# Mutating a minibinder against an Hpt domain-containing protein

The target is an Hpt domain-containing protein from Candidatus Binatus sp., possibly a single domain of it.

Target sequence: MPDRVIVEVDEDLSDLIPGFMAHKRADINTIFDAVTRRDYAEIGRIAHRVKGEGGSYGFDAMTEIGRSLEHAAATRDDGAVTTLARQLLSYLDRVEVVFQPAKD

The site is mostly helical. It includes an acidic patch (Asp10, Asp12, Asp15 and the terminal Asp104), a stretch carrying Leu16, His23 and Asp27, and a helical face running from Glu42 through Arg45, Arg49 and Glu53 to Tyr57. The 94-residue minibinder meets it with its first two helices.

Starting binder: MRKEEKDYILSKLDDLYEGIDIDIQELRKYKDRESKILIIKGKALKYDVAKTFQIIYETPAEELDQRAMEKLEKLQKEFRELHKDVQETLRKLQ

In silico complex, binder last:
């Protein structure tokens, strides 16, 4: 069984998390499709968003994978893009979100 | 709307989210009433930005129109107003 990755998220965002997770899985599917079309510009734009949203929701590994995807797209490295997209999918499968009360 | 324009709007919403979050973090260093009120306002705006992001993301680019850009501009205006109050409050506390 894969090890869980605990991500602590602000309780105020709790109703947005299911949509966020679904959108990241859709982004991965779009990246796989974009590789078959050699659309590195699209991959780069998606990767940039993945990096930004990772930081916004506190998904640190997502931020790192997004940064690496952005670089792989810029260098047109299909193998790296595919590997990193699979890493992101594996990460999402392992994530367990725990909501924390907002610190005020 | 073009796919690139949709991506631009989404990227700007991410920038707004980050900016609001930075302001909230700075205000949390203090315990005065005004800082607490601004944190509440910031959290409400942050949620509005995140929700708008999801709605726009879920809307295919070809179905988006100028109303998406207008919504971004409205949220940017709201942040500029909030940020001005945050900066003024922080100056008084230093």
């Amino acid at each position: 069984m894969p090890d869980r990755v605990i991500v602590e998220v602000d309780e105020d965002l709790s109703d947005l998390i299911p949509g966020f997770m679904a959108h990241k899985r859709a982004d991965i599917n779009t990246i796989f499709d974009a590789v078959t079309r050699r659309d590195y510009a699209e991959i780069g734009r998606i990767a940039h968003r993945v990096k930004g949203e990772g930081g916004s929701y506190g998904f640190d590994a997502m931020t790192e994978i997004g940064r690496s995807l952005e670089h792989a797209a810029a260098t047109r490295d299909d193998g790296a893009v595919t590997t990193l997209a699979r890493q992101l999918l594996s990460y999402l499968d392992r994530v367990e979100v725990v909501f924390q009360p907002a610190k005020d | 709307m073009r796919k690139e324009e949709k991506d631009y709007i989404l990227s700007k919403l991410d920038d707004l989210y980050e900016g609001i979050d930075i302001d909230i973090q700075e205000l949390r260093k203090y315990k005065d009433r005004e800082s607490k009120i601004l944190i509440i306002k910031g959290k409400a705006l942050k949620y509005d930005v995140a929700k708008t992001f999801q709605i726009i993301y879920e809307t295919p680019a070809e179905e988006l129109d100028q109303r998406a850009m207008e919504k971004l501009e409205k949220l940017q205006k709201e942040f500029r107003e909030l940020h001005k109050d945050v900066q003024e409050t922080l100056r008084k506390l230093q």

Every structure and outcome here is computed rather than measured. Each mutant is compared with the template, meaning the best design so far, and all mutations are in the binder.

## 1. E4Y

Binder Glu4, in helix 1, forms a salt bridge with target Arg45. With E4Y, would the modelled complex be more or less stable?

About equally stable, so the template stays. Tyr4 finds no lasting contact, which suggests that this salt bridge is dispensable.

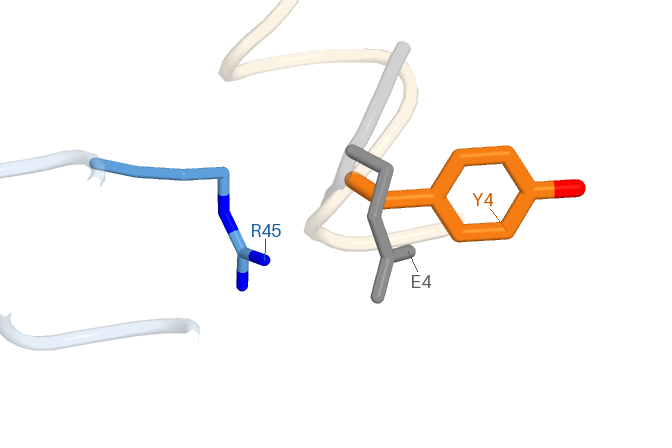
E4Y beside target Arg45, with the old side chain gray, the new one orange and target residues blue. Each close-up shows one of several predicted models, with close polar atoms joined by dashes; the text counts only contacts that most of the models share.

## 2. Q54H

Binder Gln54, in helix 2, hydrogen-bonds to the backbone of target Leu16 and rests against Leu16 and His23. Which way does predicted binding move with Q54H?

Sharply downward. The mutant cannot be placed reliably on the target. A rigid imidazole probably cannot reproduce the reach of glutamine's amide.

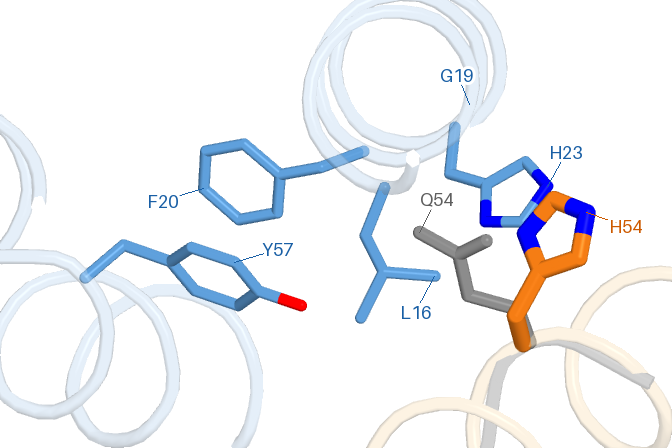
Q54H laid onto the template's pose, near target Leu16, Gly19 and His23.

## 3. E58H

Binder Glu58, in helix 2, lies against target His23 and hydrogen-bonds to it. Which tag fits the prediction for E58H: better, worse or tie?

Worse, by far, with no dependable bound arrangement. A flexible carboxylate likely suits the target histidine better than another imidazole does.

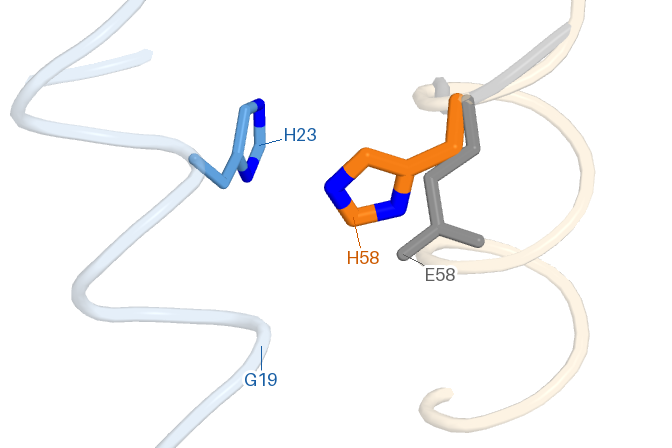
E58H with target Gly19 and His23.

## 4. K43A

Binder Lys43, in helix 2, makes salt bridges with target Asp12 and Asp104. True or false: K43A changes predicted binding very little?

False; it deteriorates greatly, and the binder's placement becomes uncertain. Alanine has neither charge nor reach, so an anchor to the acidic patch is probably lost.

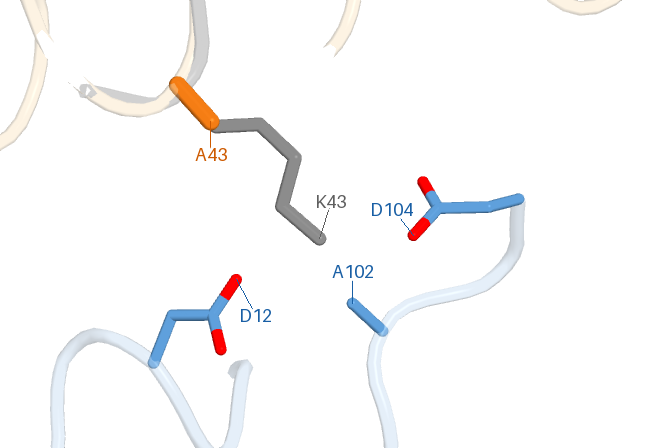
K43A laid onto the template's pose, near target Asp12, Ala102 and Asp104.

## 5. R28N/Y57Q

Binder Arg28, in helix 1, pairs with target Asp104. Binder Tyr57, in helix 2, lies against target His23 and Asp27, hydrogen-bonding to the former's backbone and to the latter. In what direction, if any, would R28N/Y57Q move computed binding?

Steeply downward, and no trustworthy complex emerges. Losing the charge, the aromatic ring or both could be responsible.

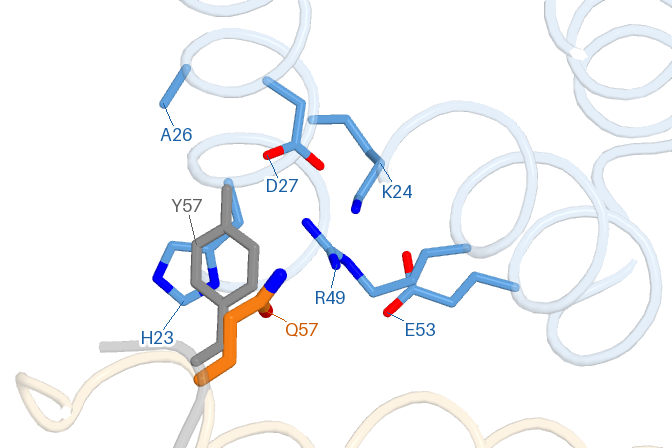
Y57Q among target residues including His23, Ala26 and Asp27.

## 6. K3E/Y47F

Binder Lys3, in helix 1, forms a salt bridge with target Glu42. Binder Tyr47, in helix 2, covers target Asp15 and Leu16 and hydrogen-bonds to Asp15. Is K3E/Y47F expected to make a better or a worse binder?

A much worse one, with no clear docking position. Glu3 may repel target Glu42, and Phe47 lacks the hydrogen-bonding hydroxyl, but their effects cannot be separated.

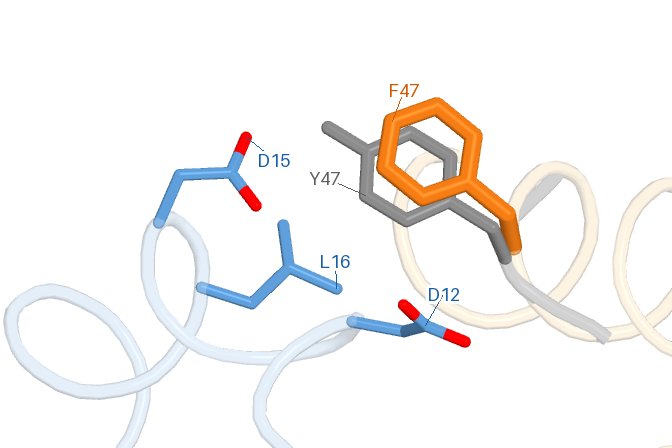
Y47F laid onto the template's pose, near target Asp12, Asp15 and Leu16.

## 7. Q54V

Binder Gln54 reaches the backbone of target Leu16 while touching His23. If Q54V went in, would the predicted complex be more or less stable?

Far less stable, and its geometry is unresolved. Valine is short, and its side chain cannot hydrogen-bond. Taken with Q54H, this points to a need for glutamine's length and amide.

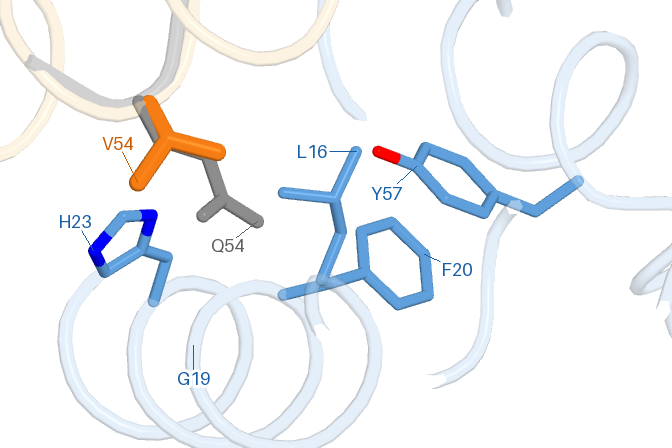
Q54V laid onto the template's pose, near target Leu16, Phe20 and His23.

## 8. D14A

Binder Asp14, in helix 1, sits close to target Glu53, which is also negative. Which direction does modelled binding take with D14A?

Upward, and this mutant becomes the template. Ala14 nestles against target Arg49. Elsewhere, binder Asp15 gains a hydrogen bond to target His48, binder Glu18 meets target Gly52, and binder Lys46 bonds to the backbone of target Ser56. Relieving the repulsion plausibly lets the helices settle closer.

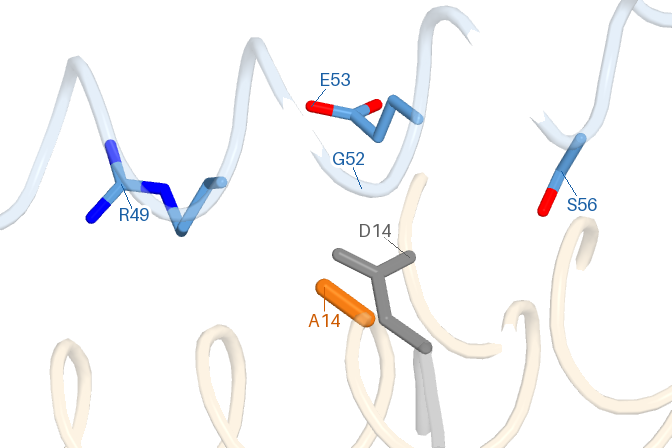
D14A with target Arg49, Gly52, Glu53 and Ser56.

## 9. E18T/D21L

In helix 1, binder Glu18 touches target Gly52, and binder Asp21 hydrogen-bonds to target Ser56. Should the prediction for E18T/D21L be tagged better, worse or tie?

Much worse, without a convincing bound structure. Leucine cannot keep the hydrogen bond, while threonine is shorter than glutamate and less suited to a helix. Either change might be the cause.

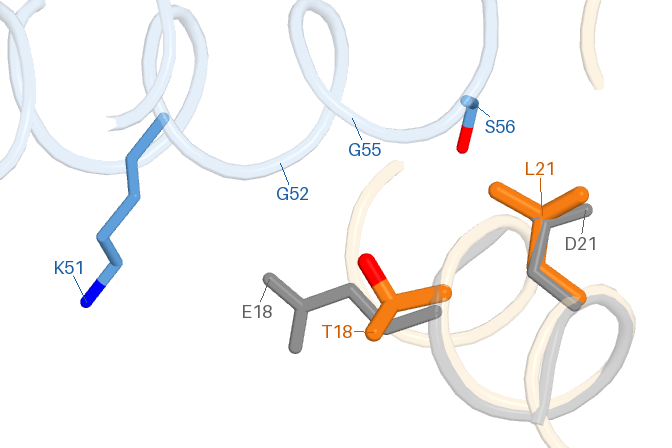
E18T/D21L laid onto the template's pose, near target Lys51, Gly52, Gly55 and Ser56.

## 10. L10I

Binder Leu10, in helix 1, leans on target Arg49. True or false: L10I leaves computed binding nearly unchanged?

False; it deteriorates. Ile10 still touches Arg49, but binder Asp7 loses its salt bridge to that arginine. Branching nearer the backbone may nudge Arg49 out of position.

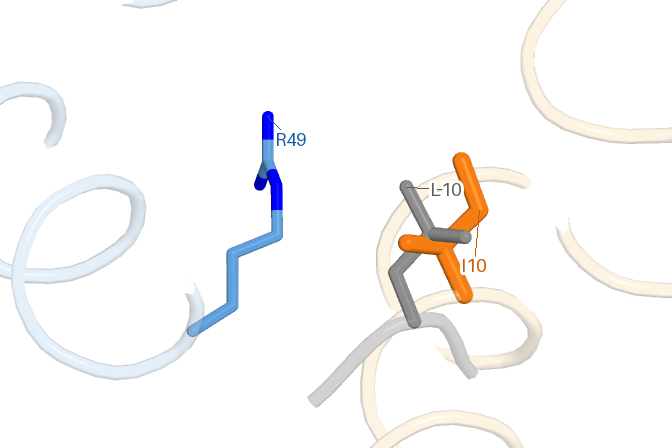
L10I beside target Arg49.

## 11. Y47R

Binder Tyr47 lies over target Asp15 and Leu16, with a hydrogen bond to the aspartate. In what direction, if any, would Y47R shift predicted binding?

Far downward, leaving the binding mode uncertain. Although arginine complements the nearby acids, it probably cannot replace the ring's fit against Leu16.

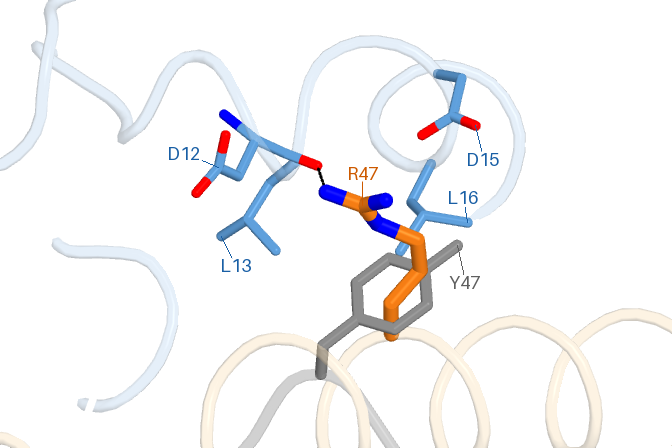
Y47R with target Asp12, Leu13, Asp15 and Leu16.

## 12. K46R

Binder Lys46, in helix 2, hydrogen-bonds to the backbone of target Ser56. Would you assess K46R as a better or a worse binder in the predictions?

A far better one, and K46R joins D14A in the template. Arg46 forms salt bridges with target Asp10 and Asp12. Binder Arg28 also gains a bridge to Asp10, while binder Lys43 loses one to it. The longer side chain and broad guanidinium seem well suited to spanning neighbouring carboxylates.

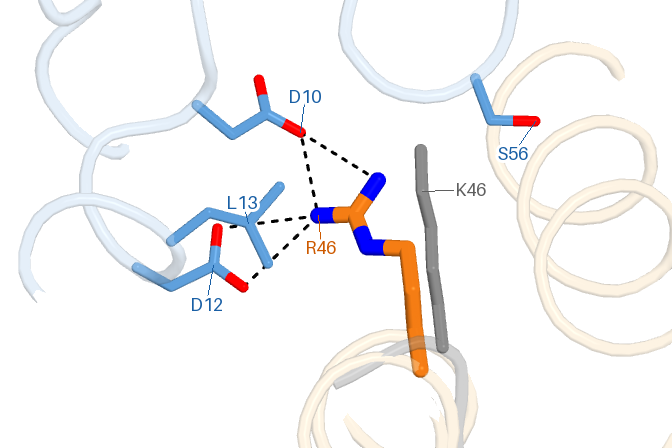
K46R with target Asp10, Asp12, Leu13 and Ser56.

## 13. D21Y

Binder Asp21 now rests against target Ser56. Would D21Y make the modelled complex more or less stable?

About equally stable, so the mutation is not kept. Tyr21 covers target Gly55 as well as Ser56, but the wider contact apparently brings little net benefit.

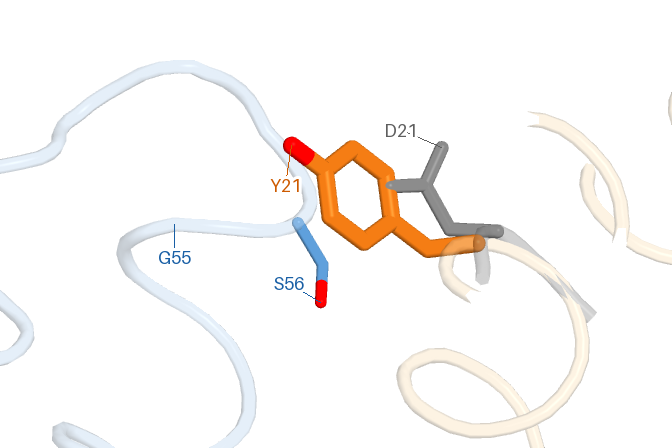
D21Y beside target Gly55 and Ser56.

## 14. D21H/I40Q

Binder Asp21 touches target Ser56, while binder Ile40, in helix 2, has no persistent target partner. Which way does computed binding go with D21H/I40Q?

Upward, and both mutations enter the template. His21 lies against target Gly55 and Ser56, Gln40 hydrogen-bonds to the backbone of target Asp104, and binder Lys3 is no longer near the like charge of target Arg37. Tyr21 made similar contacts without a gain, so coverage alone is an unlikely explanation, and neither mutation can be credited separately.

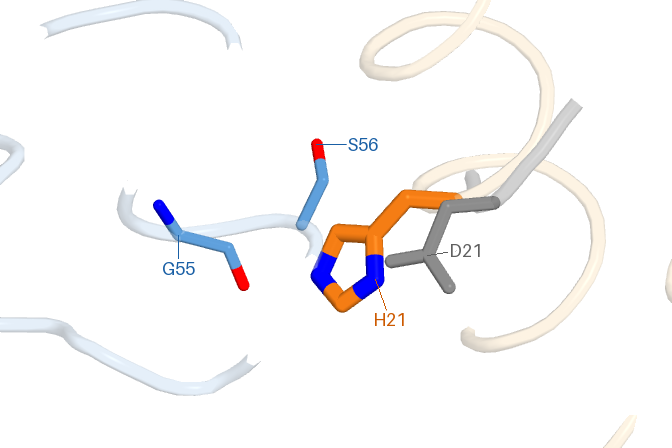
D21H beside target Gly55 and Ser56.

## 15. K3R

Binder Lys3 pairs with target Glu42. Is K3R predicted to be better, worse or a tie?

A tie, and the template keeps lysine. Arg3 preserves the salt bridge but approaches target Arg37, whose positive charge may cancel any advantage.

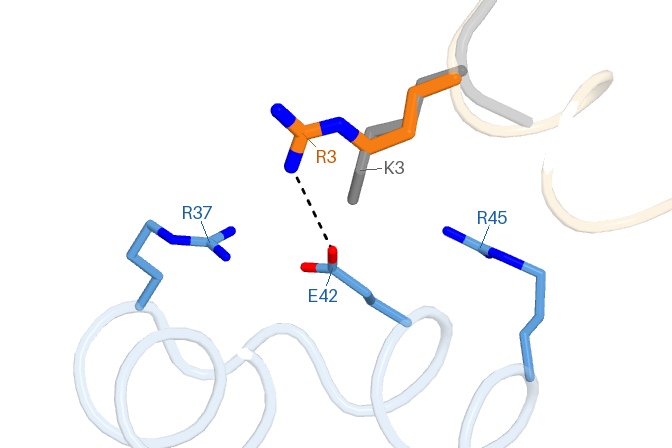
K3R with target Arg37, Glu42 and Arg45.

## 16. A50E

Binder Ala50, in helix 2, just grazes target Leu16 and Tyr57. True or false: A50E has little effect on expected binding?

False; it deteriorates severely, and no reliable complex is modelled. Glutamate probably forces bulk and an unpaired charge into a tight, largely nonpolar space.

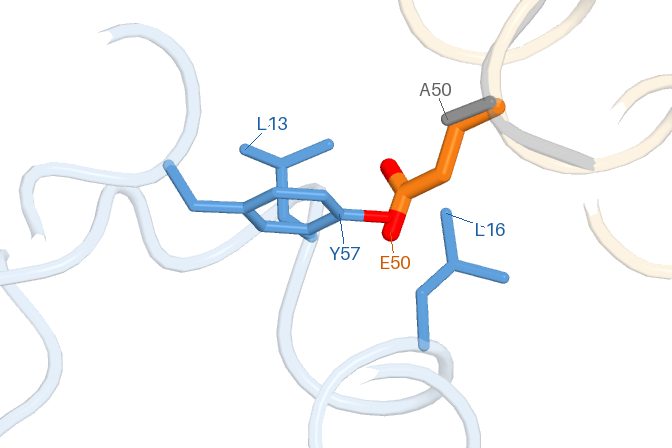
A50E laid onto the template's pose, near target Leu13, Leu16 and Tyr57.

## 17. Y17L

Binder Tyr17, in helix 1, sits against target Ser56 and Tyr57. In what direction, if any, would Y17L move predicted binding?

Upward, so the mutation is kept. Leu17 contacts target Glu53, its backbone hydrogen-bonds to target Ser56, and binder Arg46 now touches that serine too. The smaller side chain may allow a snugger fit.

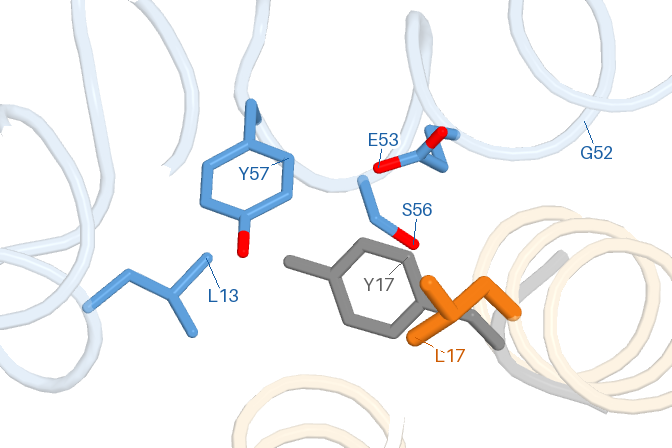
Y17L among target residues including Glu53, Ser56 and Tyr57.

## What this target wants

The best design carries D14A/Y17L/D21H/I40Q/K46R. It is predicted to bind far better than the start, and its interface is modelled with confidence.

Final binder: MRKEEKDYILSKLADLLEGIHIDIQELRKYKDRESKILIQKGKALRYDVAKTFQIIYETPAEELDQRAMEKLEKLQKEFRELHKDVQETLRKLQ

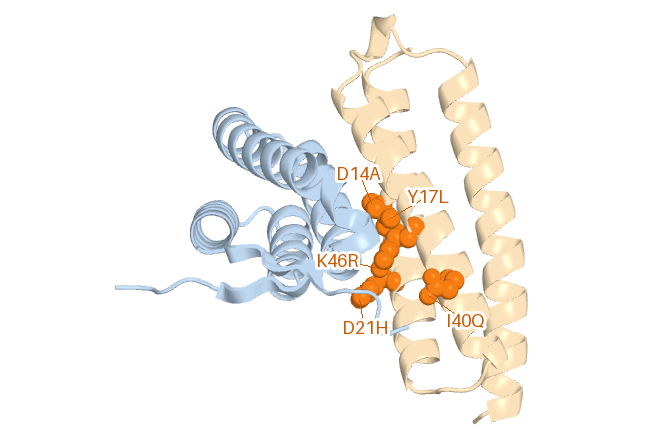
The final complex, with the target pale blue, the binder pale orange and side chains that differ from the start as orange spheres.

Opposite the target's acidic patch, the predictions favor positive binder residues, especially Arg46 and Lys43, with Arg28 alongside. Further along binder helix 2, they favor Tyr47 and a small Ala50 by target Leu16, Gln54 bonding to that leucine's backbone, and Glu58 against target His23. Binder Phe53 and Tyr57 add aromatic contacts, though Phe53 is untested and Tyr57 is mutated only together with Arg28.

On binder helix 1, they favor Leu10 and a small, neutral Ala14 against target Arg49, and leucine over tyrosine at position 17. Binder His21 and Gln40 are supported only as a pair, and the Gln40 hydrogen bond is not seen in the final complex. Binder positions 3 and 4 tolerate arginine and tyrosine, respectively.

The predictions argue against placing an acid beside target Glu53, putting a large charged residue at binder position 50, swapping binder Leu10 for isoleucine, or giving up helix 2's hydrogen bonds to the target stretch from Asp15 to Asp27.